Student: What surface of the target does this binder cover?

Tutor: The target is a bacterial CENP-V/GFA domain-containing protein. The binder covers a patch of strands and loops bearing several aromatic side chains. Every structure and outcome here is a model's prediction, plausible but untested by experiment.

Student: The target sequence is: MTGSCLCGKVRYEAEGELTAMHHCHCSRCRKHSGAAFVTDGFVAASGFRWLSGEDALRVYRVPGRTSTRVFCGTCGSSLGGHDERWPDFIVVNAGTLDDDPGTRPLYHIYVGSKAPWFTITDSLTQFATAVEQEG

The starting design, a 74-residue minibinder, is: QTLIKIFIKLLEENKDDMKDPEDMKKLLKETLKEAKKEGLKVSKQEYADAKFVLYQIFGFSAGDDDDDDDDDDQ

Predicted structure:
Amino acid sequence: MTGSCLCGKVRYEAEGELTAMHHCHCSRCRKHSGAAFVTDGFVAASGFRWLSGEDALRVYRVPGRTSTRVFCGTCGSSLGGHDERWPDFIVVNAGTLDDDPGTRPLYHIYVGSKAPWFTITDSLTQFATAVEQEG
Amino acid sequence: QTLIKIFIKLLEENKDDMKDPEDMKKLLKETLKEAKKEGLKVSKQEYADAKFVLYQIFGFSAGDDDDDDDDDDQ
């Protein structure tokens, strides 16, 4: 499957399945995208490659965090990210896909940080936070 | 992806019992048993995917990174 940014400068290819699709309501996802939530999925890092526009990419890392966010420096489109704790996986922002991945969202995370003006209307499993779901 | 669906269902049913790494190992084992009952062949990659989702949701080897974000923005 392939994906791209709004202006088309950055394009990528991902081999394999987009797995564990979910809606993330955390404040970082909301502030980075400007949306109520971000729909993410994971692909194997070994099957991911940039097809074009890698020189236009910008990388943001919240100080003290292991995860990075990657976006087009020309148009601002968020494309995905990577977390050092799980080096074998790449996060894909599903909204940038050119193709239907065939998989579907399965759950919400960080619902405790959900935008107060947004109402979840599906029946997907909701986790309050990824860390605080222990109890 | 079907393994992940079973896993999410079991997580929801058992979330109050997830206290330490042994609880997580038991849940993964139960997920595999349930998958076999439904006739699924579980690949090494599918098992790794389920393990990753567990760590994403509960933050085991992830540390404290995800906790700090939510409190500041609400």

What does Asp49Glu + Lys51Arg do? Both sit in the binder's third helix, where Asp49 grazes target Thr19 and Phe89, and Lys51 has no lasting contact.

Tutor: It is predicted to strengthen binding and becomes the parent, the design that subsequent edits build on. Glu49 hydrogen-bonds to Thr19 and rests against Phe89, while Arg51 meets target Trp86. Longer reach may help, though the binder also shifts, its Gln56 trading hydrogen bonds with target His22 and Tyr107 for one with the Tyr110 backbone.

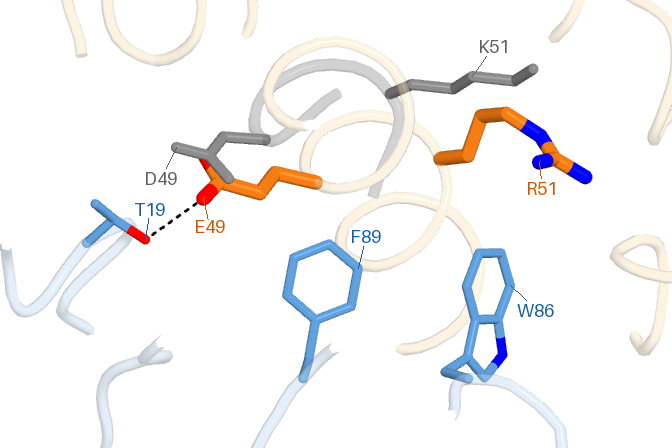
Asp49Glu + Lys51Arg near Thr19, Trp86 and Phe89, with old side chains gray, new ones orange and target residues blue. Dashes in these pictures mark polar contacts in a single prediction; the text follows the consensus of the predictions, so the two can differ.

Student: And Phe52Tyr + Ser61Tyr? Phe52 nestles among target Phe42, Trp86, Phe89 and Val91; Ser61, in the loop after helix three, brushes target Arg85.

Tutor: Predicted affinity hardly changes, so the parent stays. Tyr52 keeps the aromatic neighbors but loses Val91, and Tyr61 lies against Arg85 and Trp86. Added contact need not bring a net benefit.

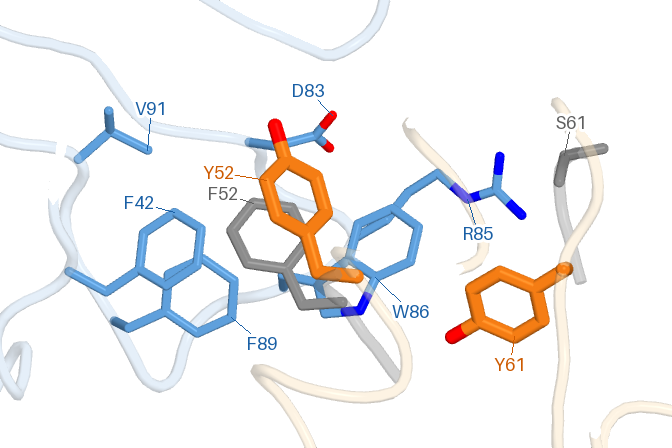
Phe52Tyr + Ser61Tyr beside target Phe42, Arg85, Trp86, Phe89 and Val91.

Student: What about Gln1Met + Ala48Pro + Gln56His? Gln1 skims target Glu17, Ala48 touches Phe89, and Gln56 meets Phe42 and the Tyr110 backbone.

Tutor: This is a large predicted loss, with no reliable placement of the binder. Proline lacks the backbone hydrogen a helix needs, making Pro48 a suspect, but the edits cannot be separated.

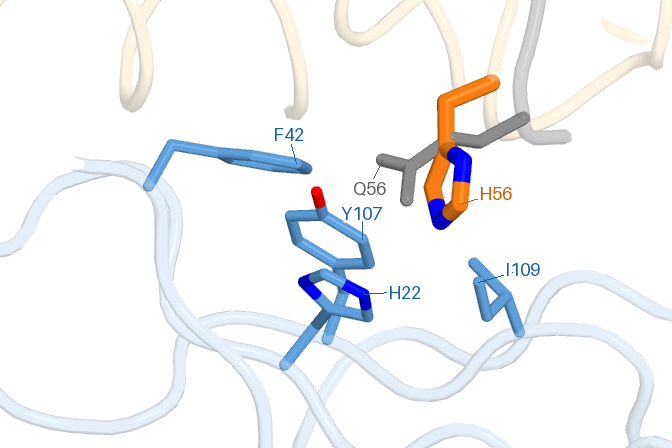
Gln56His near target His22, Phe42, Tyr107 and Ile109.

Student: Glu12Asp + Arg51Gln + Phe52Val? Glu12, in the first helix, hydrogen-bonds to target Thr125; Arg51 touches Trp86, and Phe52 sits in the aromatic cluster.

Tutor: Binding is expected to stay about level, and the parent stands. Asp12 loses the hydrogen bond and Gln51 leaves Trp86, yet Val52 still reaches all three rings as the binder shifts. Position 52 apparently tolerates a smaller hydrophobic group.

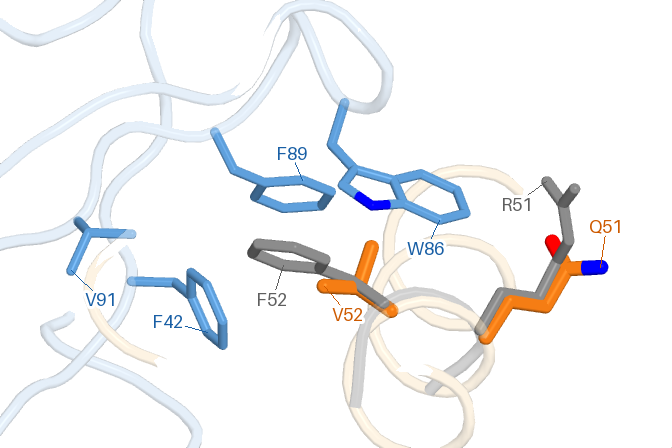
Phe52Val + Arg51Gln with target Phe42, Trp86, Phe89 and Val91.

Student: Tyr55Lys + Ser61Glu? Tyr55, in helix three, leans on target Trp86, and Ser61 only brushes Arg85.

Tutor: The pair is predicted to weaken binding. Lys55 still reaches Trp86 but brings positive charge near Arg85, which probably repels it. Glu61 finds no stable partner.

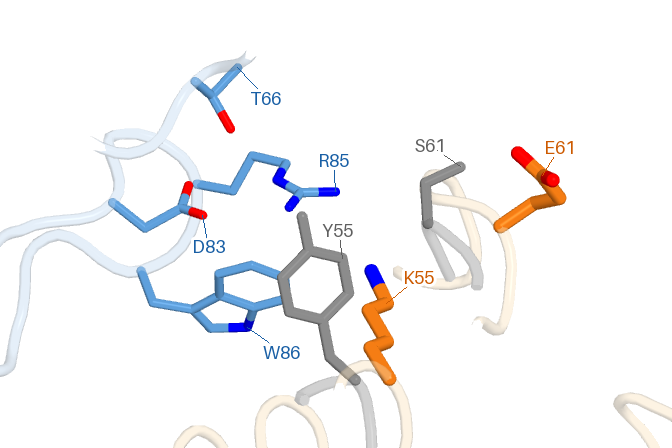
Tyr55Lys + Ser61Glu near target Arg85 and Trp86.

Student: How about Arg51Gln + Gly63Ser + Asp64Ala? Arg51 contacts target Trp86, while the two loop residues have no regular partners.

Tutor: Little change is predicted, and the edits are dropped. Gln51 mostly withdraws from Trp86, Ser63 meets that ring, and Ala64 grazes target Arg85. Arginine at 51 looks dispensable.

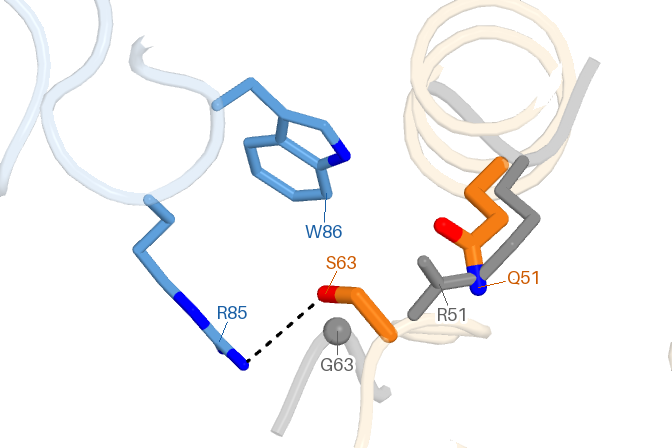
Arg51Gln + Gly63Ser beside target Arg85 and Trp86.

Student: Glu12Arg + Gln45Glu + Glu49Arg? Glu12 and Glu49 hydrogen-bond to target Thr125 and Thr19, and Gln45, in helix three, touches Phe89.

Tutor: This variant is expected to reduce affinity. The binder shifts, both arginines touch their threonines without hydrogen bonds, and Glu45 only skims Ala44 and Phe89 on the target. Weaker packing at 45, or negative charge near target Asp88, could contribute.

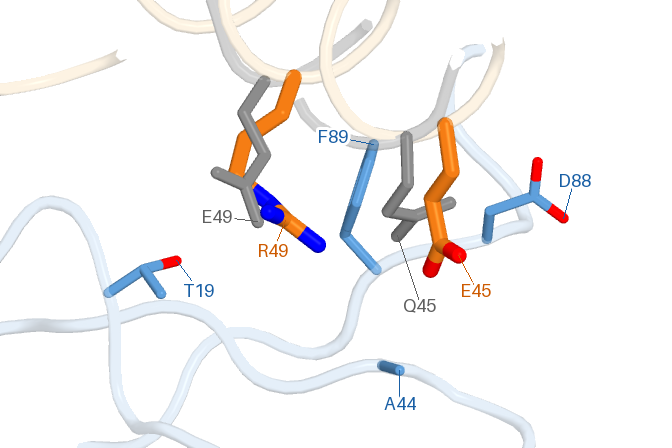
Glu49Arg + Gln45Glu with target Thr19, Ala44, Asp88 and Phe89.

Student: Gln45Leu + Phe52Tyr + Gln56Asn? Gln45 touches target Phe89, Phe52 lies in the aromatic cluster, and Gln56 meets Phe42 and the Tyr110 backbone.

Tutor: A predicted gain makes this the parent. Leu45 lies against Asp88 and Phe89, Tyr52 keeps the three rings, and Asn56 makes only light contacts. Binder Ile57 moves from target Ile109 to Tyr107. Leucine's hydrophobic fit against Phe89 is a plausible reason, though no edit is isolated.

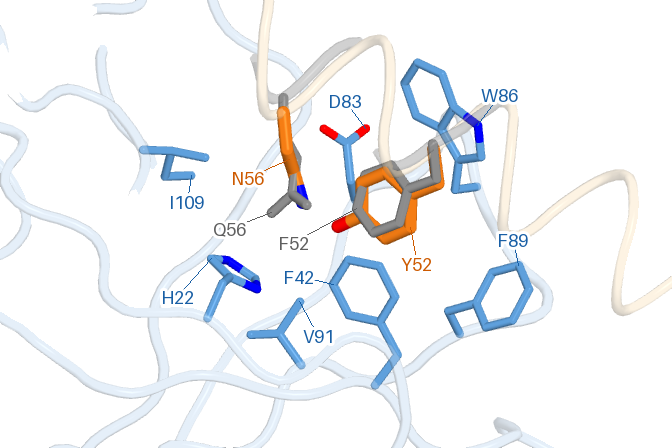
Phe52Tyr + Gln56Asn among target His22, Phe42, Trp86, Phe89 and Ile109.

Student: Lys15Ile + Glu49Gln + Phe58Tyr? Lys15 in helix one and Phe58 in helix three graze target Gln126 and Thr129, respectively; Glu49 bonds to Thr19.

Tutor: Predicted binding is essentially unchanged, so the parent remains. Ile15 meets target Phe127, which Tyr58 brushes. Gln49 keeps the hydrogen bond and adds Phe42, suggesting that position 49 needs no negative charge.

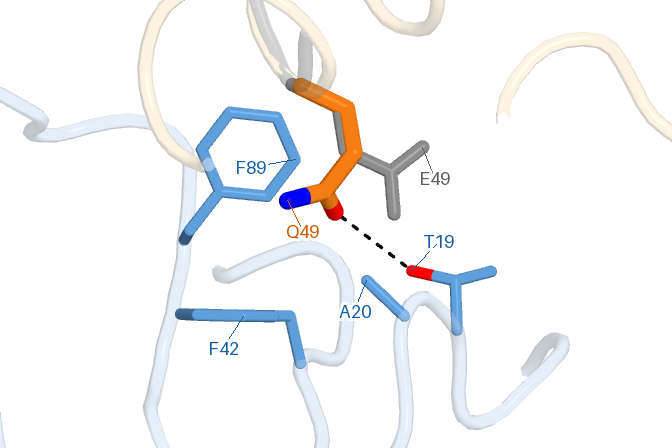
Glu49Gln near target Thr19, Phe42 and Phe89.

Student: Ile4Val + Leu45Val + Tyr55Trp? Ile4, in helix one, touches target Ala20; Leu45 covers Asp88 and Phe89, and Tyr55 meets Trp86.

Tutor: These are predicted to weaken binding greatly. Val4 and Trp55 keep their partners, but Val45 loses its hold, and binder Ala48 leaves Phe89 too. Valine, shorter and less suited to helices, may loosen this end of the interface.

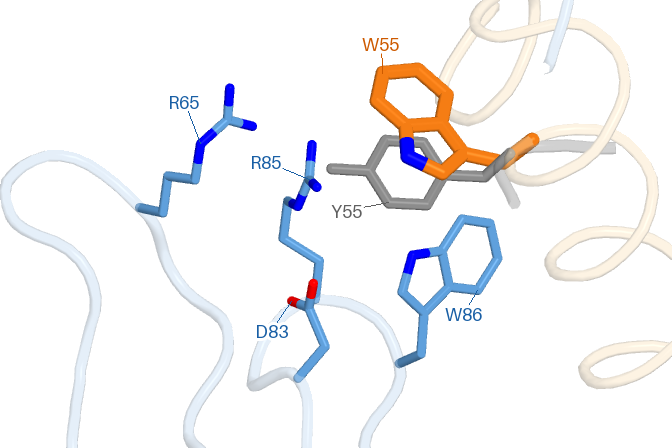
Tyr55Trp beside target Arg65, Asp83, Arg85 and Trp86.

Student: Glu49Tyr + Tyr55Ile? Glu49 bonds to target Thr19 and touches Phe89, and Tyr55 rests on Trp86.

Tutor: Affinity is expected to fall. Tyr49 contacts Thr19, Phe42 and Phe89 without the hydrogen bond, and Ile55 still meets Trp86. Binder Ile57 loses a backbone bond to target Thr129, but contacts form elsewhere, so the cause is unclear.

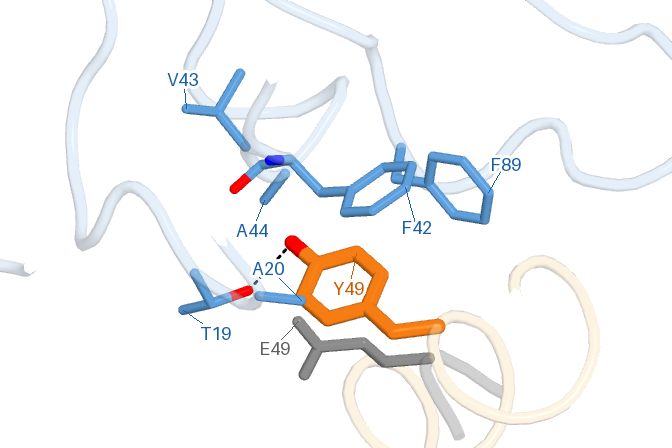
Glu49Tyr with target Thr19, Phe42 and Phe89.

Student: Ile8Val + Gly59Glu + Phe60Leu? Ile8, in helix one, sits against target Tyr107; the two loop residues make no persistent contact.

Tutor: The result is a predicted loss, although Val8 keeps Tyr107 and Glu59 hydrogen-bonds to target Tyr110. Leu60 remains unengaged. Valine may bury less surface, or the loop may need glycine's flexibility.

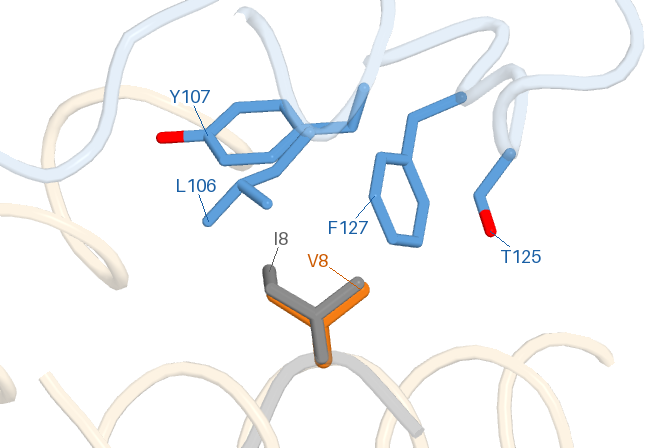
Ile8Val near target Leu106, Tyr107, Thr125 and Phe127.

Student: Ile8Leu + Glu12Lys + Ala48Lys? Ile8 touches target Tyr107, Glu12 bonds to Thr125, and Ala48 meets Phe89.

Tutor: This is expected to enhance affinity and becomes the parent. Lys48 forms a salt bridge with target Asp88 while staying against Phe89, and Leu8 adds target Leu106. Lys12 touches Thr125 without a hydrogen bond, while binder Asn56 gains one to target His22. The charge pairing probably helps, but credit remains shared.

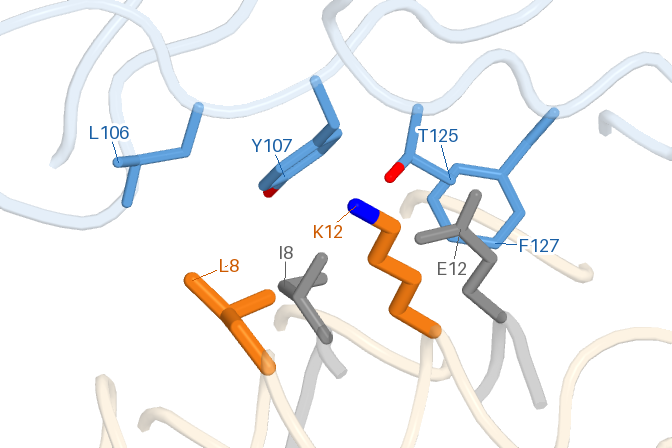
Ile8Leu + Glu12Lys beside target Leu106, Tyr107, Thr125 and Phe127.

Student: Asn56Ser + Ile57Glu? At the end of helix three, Asn56 bonds to target His22, and Ile57 lies against Tyr107 and Phe127.

Tutor: The predicted loss is severe, leaving no trustworthy bound arrangement. Burying a charge between aromatic rings is likely costly, and serine may be too short to reach His22.

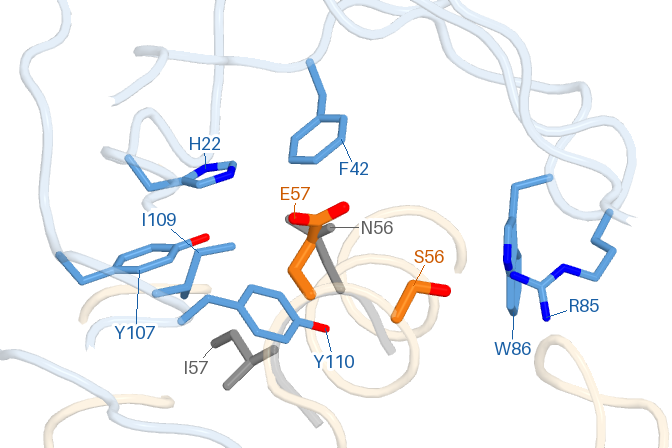
Ile57Glu + Asn56Ser near target His22, Phe42, Tyr107 and Ile109.

Student: Arg51His + Asn56Asp? Arg51 touches target Trp86, and Asn56 bonds to His22.

Tutor: The prediction is about even, and the parent is retained. His51 just grazes Trp86, and Asp56 exchanges the His22 bond for contact with target Ile109. That bond seems replaceable.

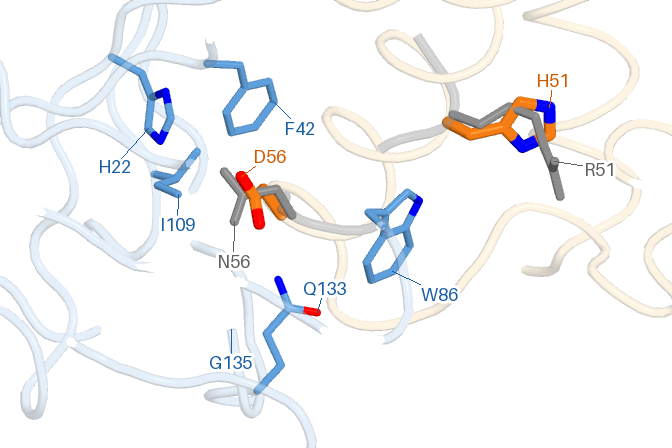
Asn56Asp + Arg51His with target His22, Phe42, Trp86 and Ile109.

Student: Lys12Tyr + Val53Ile + Ile57Ser? Lys12 meets target Thr125; Val53, in helix three, skims Ala20, Phe42 and Tyr107; Ile57 contacts Tyr107 and Phe127.

Tutor: Binding is predicted to weaken sharply, and the model cannot settle on a complex. Small, polar serine probably leaves the hydrophobic site at 57 unfilled, though the other edits may contribute.

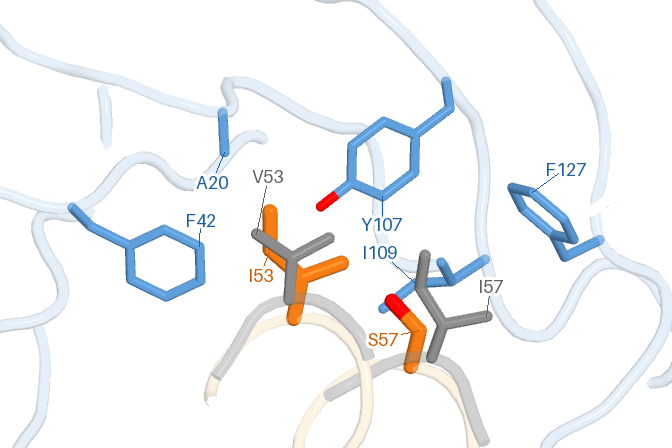
Ile57Ser + Val53Ile among target Ala20, Phe42, Tyr107, Ile109 and Phe127.

Student: Lys48Arg + Glu49Gly + Ile57Leu? Lys48 pairs with target Asp88, Glu49 bonds to Thr19, and Ile57 sits against Tyr107 and Phe127.

Tutor: A steep drop in affinity is expected, with no dependable docking. Glycine removes a contacting side chain and tends to destabilize helices. Leucine's different branching may also fit poorly, but this variant cannot establish that.

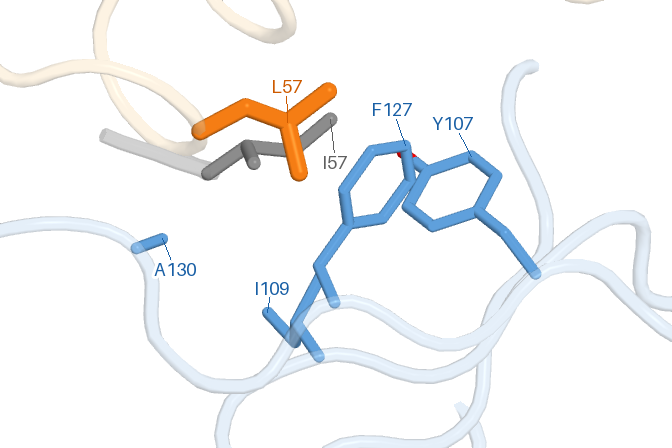
Ile57Leu near target Tyr107, Ile109 and Phe127.

Student: Lys36Arg + Glu49Leu + Ser61Tyr? Lys36, in helix two, and Ser61 have no consistent target contact; Glu49 meets Thr19 and Phe89.

Tutor: These are predicted to strengthen binding and are kept. Leu49 gives up the Thr19 bond and lies against target Phe42 and Phe89, Tyr61 meets Trp86, and Arg36 stays unengaged. Hydrophobic packing may outweigh the lost bond, though shape presumably matters, since Tyr49 reaches the same rings in a variant with a predicted loss.

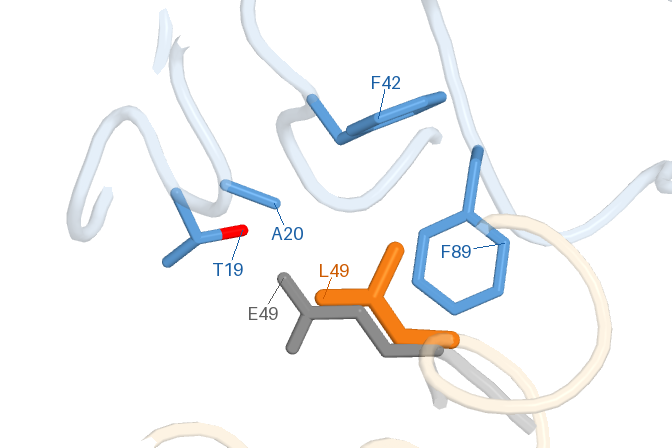
Glu49Leu beside target Thr19, Ala20, Phe42 and Phe89.

Student: Which design is best overall?

Tutor: That one, with far stronger predicted binding than the start. It carries Ile8Leu + Glu12Lys + Lys36Arg + Gln45Leu + Ala48Lys + Asp49Leu + Lys51Arg + Phe52Tyr + Gln56Asn + Ser61Tyr.

Its sequence is: QTLIKIFLKLLKENKDDMKDPEDMKKLLKETLKEARKEGLKVSKLEYKLARYVLYNIFGFYAGDDDDDDDDDDQ

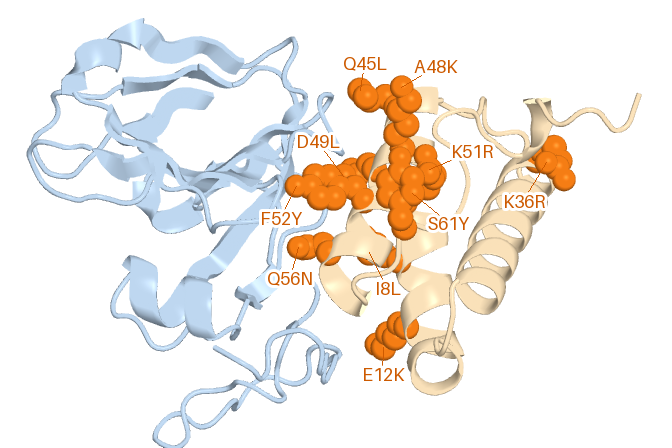
The final complex, with the target pale blue, the binder pale orange and side chains that differ from the start as orange spheres.

Student: So what does this target want from a binder?

Tutor: The predictions favor hydrophobic cover for two aromatic patches, with the caution that every edit comes in a combination. Against target Phe42, Trp86 and Phe89, they favor leucines at binder positions 45 and 49, a ring or other hydrophobic group at 52, and tyrosine at 55 and perhaps 61. Lysine at 48 complements target Asp88. Against target Tyr107 and Phe127, they favor Leu8, Leu11 and especially Ile57, whose every replacement accompanies a large predicted loss. Position 51 is permissive, and 56 accepts asparagine or aspartate near target His22.

They argue against proline or glycine within helix three, valine or glutamate at 45, polar residues at 57, and replacing Tyr55, including with a positive charge beside target Arg85.